# Substitutions in a minibinder against a Eubacteriales DUF3788 family protein

The target is a DUF3788 family protein from Eubacteriales.

Target sequence: MNSNENLQLKNPEVMPTREMLENILGGSYAAYEALQDALPNLEMEQEWQWYTPYKAWFARGQHFWTTKRGTKKEKTLYWLYVYEGYFSVAIWFKEKNRMELLNANVSEKTKQLIGDADTMGKLPTFPVVFDIKTIEPLTEIYELLDCKKRLER

Starting minibinder sequence: SKEVEDFLDVEFDFLGEEFSGIPKHLFKRFARIARRIVRKAARAHPEKLYEIKLLFIPSAVELLEELRELSDEEFEEFLDADDDGPDDDDN

A model of the two together, with the target as the first chain:
């Protein structure tokens, strides 16, 4: 996780706009746009919200589905944080799923991120965090989002 | 410290509104346990206080999104778990 001092989007009166993100992200905006373009195929939507405890706008990528009984459900699949020149995507998993995730179709570097991720005390969740400057990591992010959907249905 | 307590108060006000469908007594138990964990982490690693604060809301949301789907009894069983924590991934 990166420092709050580098976190952008710190004005509660101004919801993030495309122009703001282009200016802040610079060269990494192409990766951000690619992620947004992928969301419909992932059955996901992204929402910006002001988080008073952090004094910043964060985004959440949410998956929506309908159960066999017709009940509509929603779940957060990723958190997104904006920094100068890059953004971070965090995907939270349960500790009990860590071993299955180590067998996912992802690179050894990403498996190291999964293995090294810490829980907070006995809270049994951990984040896999990508700092994104280019489109290169997105394929593995999509794989992990699919893993989270399967593991948490 | 006062900084940690003010942070926790703001965070649980936010979470209480987000998860208002959870029975109040169960949310209060969750909050008590989570405050203890955050206080312990902040005391052990004061140099990581910002990181602890940044991680808390997403971690809490991850748990509460699952726990809100449980019966009250299942929720209580999760909160009663020892240091091995909640191993129930499909509750």
């Amino acid at each position: 996780m990166n420092s709050n001092e580098n976190l952008q989007l710190k004005n509660p009166e101004v919801m993030p706009t495309r122009e703001m993100l282009e200016n802040i992200l610079g060269g990494s905006y192409a990766a951000y746009e690619a992620l947004q373009d992928a969301l419909p195929n992932l059955e996901m939507e992204q929402e910006w919200q002001w988080y008073t405890p952090y004094k910043a706008w964060f985004a959440r990528g949410q998956h929506f589905w309908t159960t066999k009984r017709g009940t509509k459900k929603e779940k957060t699949l990723y958190w997104l944080y904006v920094y100068e020149g890059y953004f971070s995507v965090a995907i939270w998993f349960k500790e009990k799923n860590r071993m299955e995730l180590l067998n996912a179709n992802v690179s050894e570097k990403t498996k190291q991120l999964i293995g090294d991720a810490d829980t907070m005390g006995k809270l049994p969740t951990f984040p896999v965090v990508f700092d994104i400057k280019t489109i290169e990591p997105l394929t593995e992010i999509y794989e992990l989002l699919d893993c989270k959907k399967r593991l948490e249905r | 410290s006062k900084e940690v307590e003010d942070f926790l108060d703001v965070e649980f006000d936010f979470l209480g509104e987000e998860f208002s469908g959870i029975p109040k007594h169960l949310f209060k138990r969750f909050a008590r346990i989570a405050r203890r964990i955050v206080r312990k982490a902040a005391r052990a690693h004061p140099e990581k206080l910002y990181e602890i604060k940044l991680l808390f809301i997403p971690s809490a949301v991850e748990l509460l999104e699952e726990l809100r789907e449980l019966s009250d009894e299942e929720f209580e069983e999760f909160l009663d778990a020892d240091d091995d924590g909640p191993d129930d991934d499909d509750n």

Every structure and binding change here comes from a model's prediction of the interface, not from measurement.

## Arg68Ile

Arg68Ile, in the binder's third helix, is predicted to be damaging. The arginine donates a hydrogen bond to the backbone of target Glu74, whereas isoleucine, short and nonpolar, finds no lasting partner. Losing that polar reach may be the cost. The starting design remains the incumbent, the best design so far.

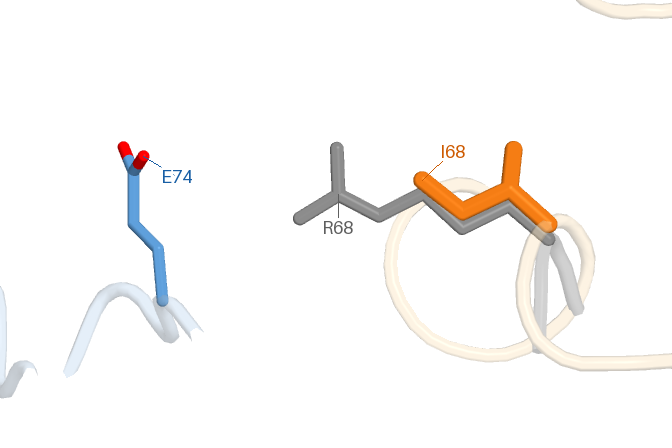
Arg68Ile beside target Glu74, with the old side chain in gray, the new one in orange and the target in blue. Dashes in these pictures mark polar contacts in a single prediction; some don't hold up in repeat predictions, and the text doesn't count them.

## Arg68Lys

Arg68Lys is also a poorer predicted binder than the incumbent. Lysine preserves the positive charge but fails to hold the backbone of target Glu74. Charge alone therefore seems insufficient, and arginine's longer reach and broad hydrogen-bonding head may be what suits this spot.

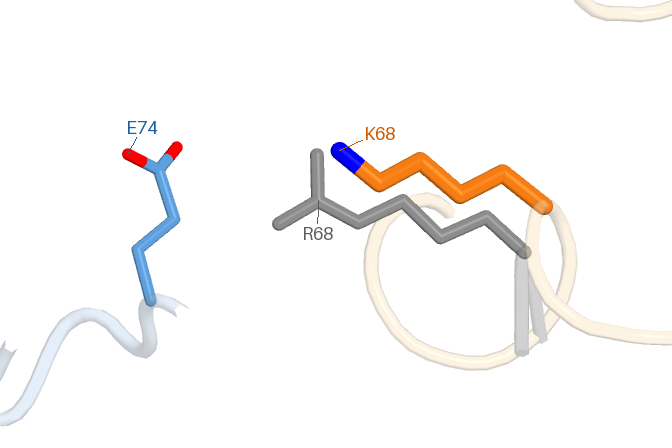
Arg68Lys, shown with target Glu74.

## Asp89Ile + Asp90Ala

Asp89Ile + Asp90Ala is predicted to be tolerated, with no gain. The pair removes negative charge from the binder's tail, where neither the old nor the new side chains settle against the target. That detachment probably explains the indifference, and the incumbent stays.

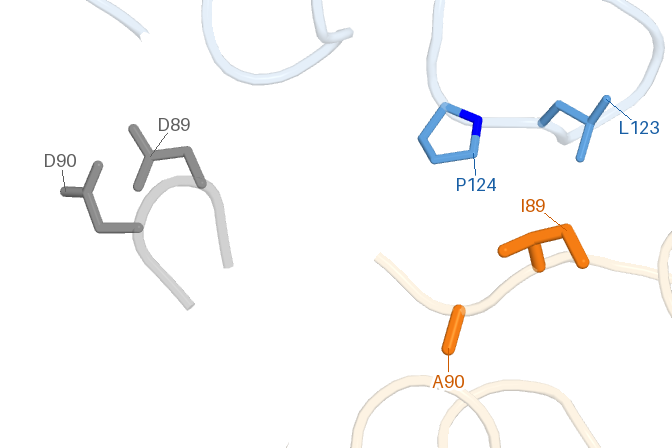
Asp89Ile + Asp90Ala with target Leu123 and Pro124, the old binder overlaid on the new pose.

## Ser59Met + Glu69Asp

Ser59Met + Glu69Asp, both in the third helix, leaves expected affinity about the same. Methionine gives up serine's hydrogen bond to target Thr125, stays against target Trp92 and reaches the target's nonpolar Met120 and Leu123. Binder Asp69 preserves the salt bridge to target Lys73. Added packing may offset the lost hydrogen bond, though the pairing hides each substitution's own effect. Neither is kept.

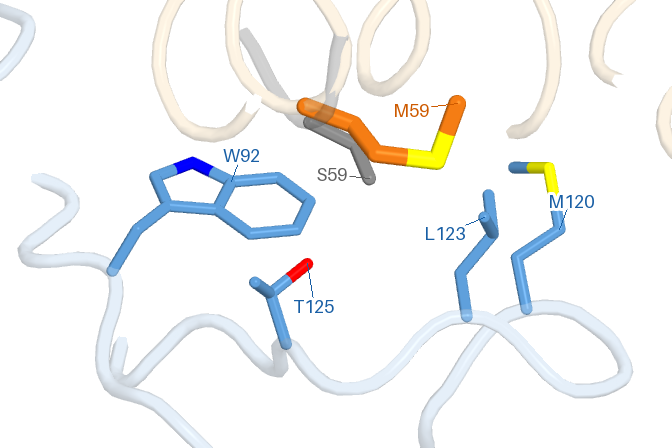
Ser59Met among target Trp92, Met120, Leu123 and Thr125.

## Glu65Arg

Reversing a charge on the third helix with Glu65Arg is expected to hurt. Glutamate rests against target Thr76 and hydrogen bonds to its side chain and backbone. Arginine trades these contacts for a salt bridge to target Glu74, but brings its positive charge close to target Arg60, which also loses its salt bridge to binder Glu18. Repulsion and lost hydrogen bonds plausibly outweigh the new pairing, and Glu65 stays.

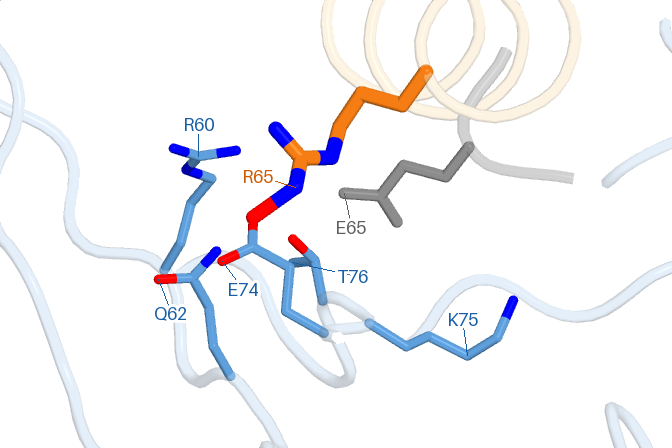
Glu65Arg with target Arg60, Gln62, Glu74, Lys75 and Thr76.

## Ile37Glu + Leu63Gln

By the model, Ile37Glu + Leu63Gln is about as likely to bind as the incumbent. On the binder's second helix, position 37 shifts from target Lys122 and Leu123 to Gly121. On the third, position 63 shifts from target Pro124 and Thr125 to Leu123. This stretch of the target, mostly loop, appears able to accommodate polar neighbors, but the pair is not carried forward.

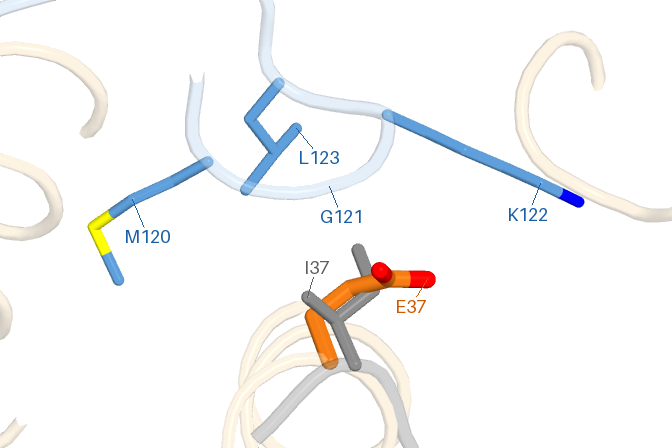
Ile37Glu beside target Met120, Gly121, Lys122 and Leu123.

## Glu69Pro + Asp82Asn

Glu69Pro + Asp82Asn is expected to reduce affinity and is set aside. Proline loses glutamate's packing and salt bridge with target Lys73, and it lacks the backbone hydrogen that helps hold a helix together. On the binder's fourth helix, Asp82 only grazes target Lys122, and asparagine brushes that residue and target Pro124. Proline is the likelier culprit, although this variant cannot separate the two.

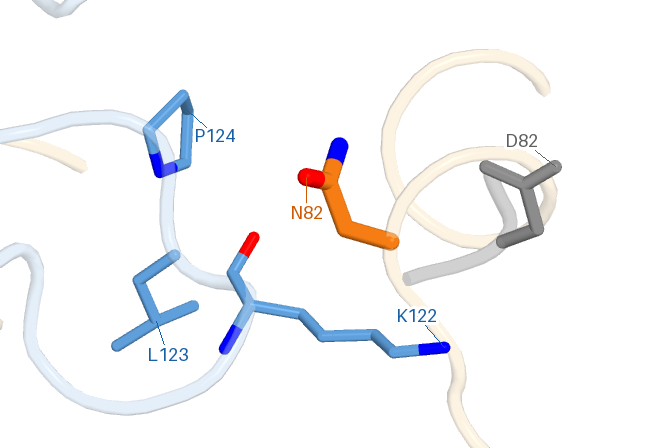
Asp82Asn near target Lys122, Leu123 and Pro124, with the old binder superimposed on the new pose.

## Glu66Trp + Asp90Gln

Predicted binding holds roughly steady with Glu66Trp + Asp90Gln. Glu66, on the binder's third helix, forms a salt bridge with target Lys94, while the bulky tryptophan makes no consistent contact. Position 90 in the tail remains unengaged. The result suggests that this salt bridge is dispensable, perhaps because water competes well for surface charges. The incumbent is unchanged.

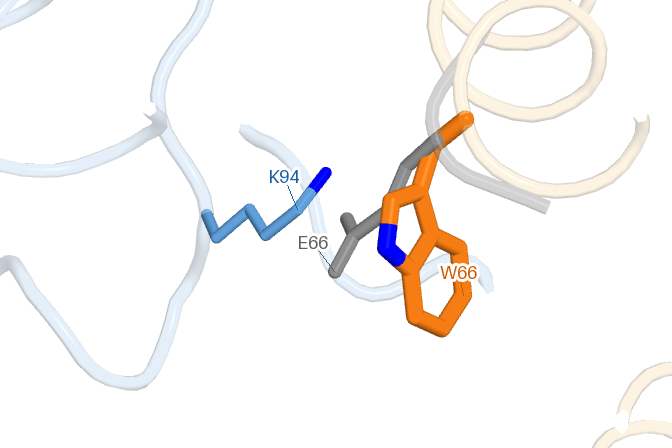
Glu66Trp, shown with target Lys94.

## Arg68Gln

Arg68Gln makes the design less likely to bind, by the model. Glutamine can donate hydrogen bonds, yet it does not reproduce arginine's bond to the backbone of target Glu74. Nonpolar, positive and neutral polar replacements all lose that contact and all fare worse, which points to arginine's particular geometry. Arg68 stays.

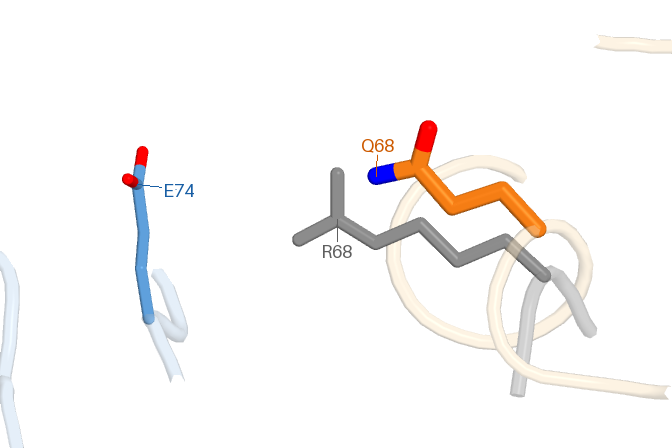
Arg68Gln alongside target Glu74.

## Ile37Asp

Ile37Asp is predicted to be tolerated, without displacing the incumbent. Aspartate leaves target Leu123, lies against Gly121 and Lys122, and accepts a hydrogen bond from the backbone of that lysine. Elsewhere, some contacts form and others lapse, including the salt bridge from binder Glu18 to target Arg60. The gains and losses may simply cancel.

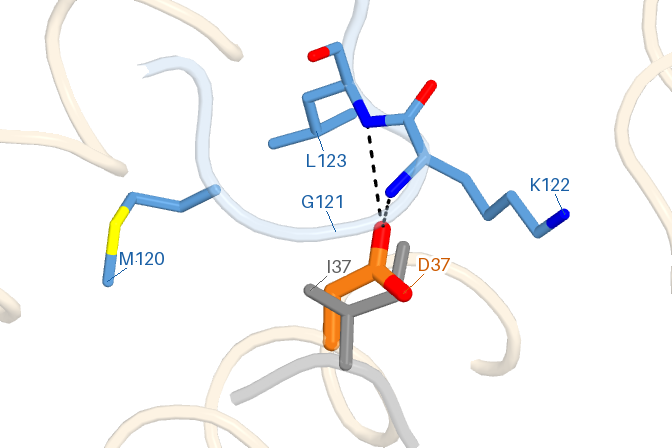
Ile37Asp with target Met120, Gly121, Lys122 and Leu123.

## Ser59Gln

Ser59Gln is predicted to be advantageous and becomes the incumbent. Like serine, glutamine touches target Trp92 and hydrogen bonds to the side chain of target Thr125. Being longer, it also bonds to that threonine's backbone and leans on target Leu123.

Methionine at this position, tested alongside Glu69Asp, adds packing but sacrifices hydrogen bonding, with no predicted gain. The comparison suggests that this site rewards length combined with a polar tip.

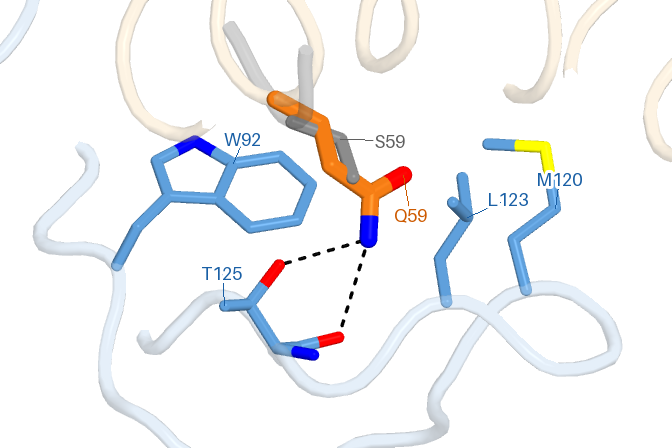
Ser59Gln among target Trp92, Met120, Leu123 and Thr125.

## Leu54Ile + Ile57Val

Leu54Ile + Ile57Val, added to the Ser59Gln incumbent, is expected to enhance affinity greatly, and both substitutions carry forward. They sit on the third helix, facing an aromatic patch of the target. Binder position 54 keeps its packing with target Phe58 and Tyr81 while exchanging target Met1 for Tyr54. Binder Val57 touches target Tyr51, Pro53 and Tyr54, just as isoleucine does. Both positions retain their backbone hydrogen bonds to target Tyr54.

Nearby, binder Tyr50, Phe56 and Pro58 gain packing against target Tyr83, Met120 and Tyr54, respectively, although binder Glu65 and Arg68 lose polar contacts. The reshaped side chains may let the helix seat more snugly. Still, these modest shifts do not fully explain so large a gain, and neither substitution can be credited alone.

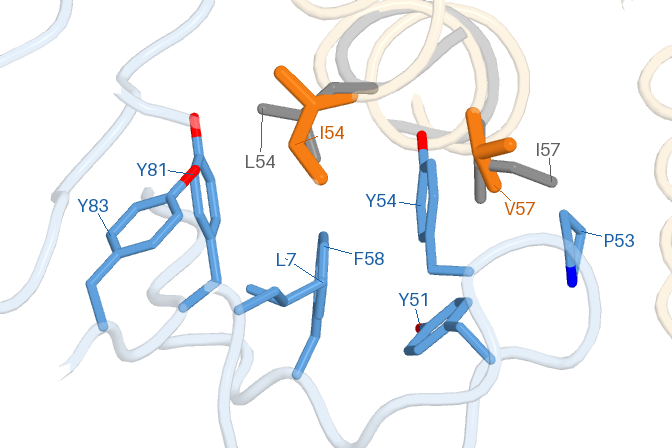
Leu54Ile + Ile57Val with target Leu7, Tyr51, Pro53, Tyr54, Phe58, Tyr81 and Tyr83.

## Leu63Asp

Leu63Asp yields a poorer predicted binder than the new incumbent and is dropped. Leucine lies against target Leu123 and Pro124, while aspartate reaches only Leu123. Since glutamine is tolerated here in the earlier pair with Ile37Glu, polarity alone may not be the problem. A short, charged side chain against nonpolar loop residues is a more likely mismatch.

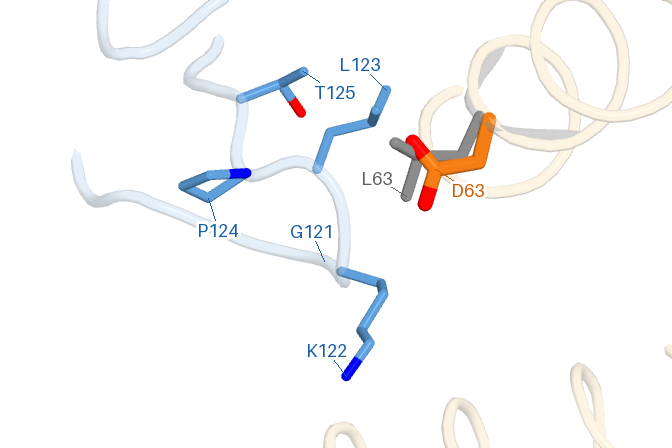
Leu63Asp beside the target stretch from Gly121 to Thr125.

## Glu11Ser

Glu11Ser, in the binder's first helix, is expected to help and joins the incumbent. Both side chains touch target Pro53, so the local contacts do not explain the gain. A small, neutral residue may sit more comfortably beside the proline ring than a charged one. Farther away, binder Ala41 gains contact with target Met120 as binder Phe56 loses it.

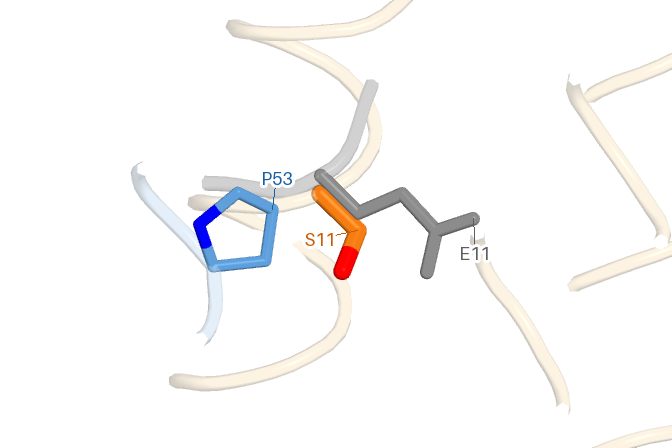
Glu11Ser next to target Pro53.

## Ile37Tyr

Ile37Tyr makes no appreciable difference to predicted binding, so the incumbent keeps isoleucine. In this background, isoleucine touches target Met120 and Leu123, and the larger tyrosine covers Gly121 and Lys122 as well. Broader coverage of this target loop apparently adds little, in keeping with the position's tolerance of acidic residues.

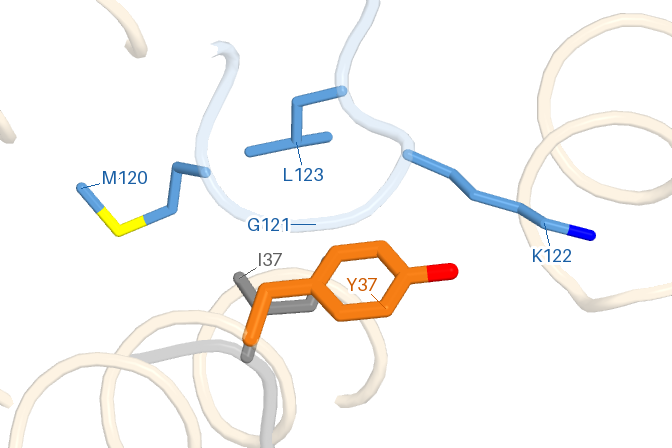
Ile37Tyr against target Met120, Gly121, Lys122 and Leu123.

## Glu11Ser + Leu54Ile + Ile57Val + Ser59Gln

The best design in the series combines these four substitutions. It is a far better predicted binder than the start, and its interface is modelled with confidence.

Final sequence: SKEVEDFLDVSFDFLGEEFSGIPKHLFKRFARIARRIVRKAARAHPEKLYEIKILFVPQAVELLEELRELSDEEFEEFLDADDDGPDDDDN

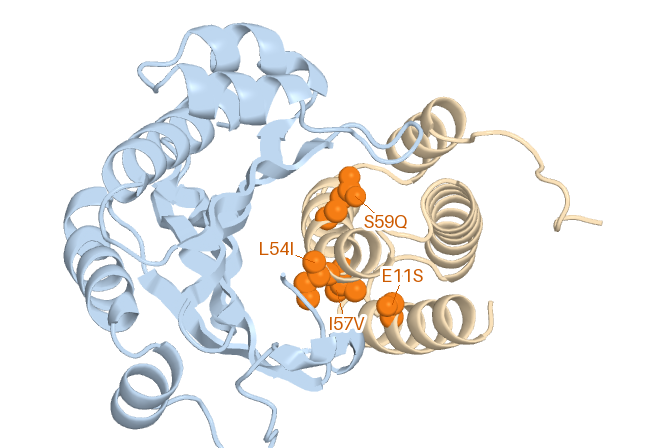
The whole final complex, with the target in pale blue, the binder in pale orange and the side chains that differ from the start as orange spheres.

## What this target wants from a binder

The predictions favor a helix that lays nonpolar side chains across the target's aromatic surface. Binder Ile54 and Val57, both branched close to the backbone, are favored as a pair around target Tyr54. Binder Leu55, Pro58 and Val61 cover target Trp79 and Trp92, while binder Tyr50 and Glu62 hydrogen bond to target Tyr83 and Trp79, though no variant tests those positions.

Beside this core, the model prefers a long, neutral hydrogen-bonding side chain at binder position 59, where glutamine engages target Thr125. On the first helix, Phe7, Val10 and Phe14 gather around target Pro53, and a small serine is preferred to glutamate at position 11. Binder position 37 accepts varied chemistry, and the substitutions tried at 66, 89 and 90 make little predicted difference.

The predictions argue against aspartate at binder position 63, where leucine meets target Pro124, and against arginine at 65, where glutamate ends up paired with target Arg60. They also disfavor Glu69Pro + Asp82Asn. Replacing binder Arg68 is best avoided too, since every substitution tried there is predicted to hurt the starting design, although the arginine has no steady target contact in the final complex.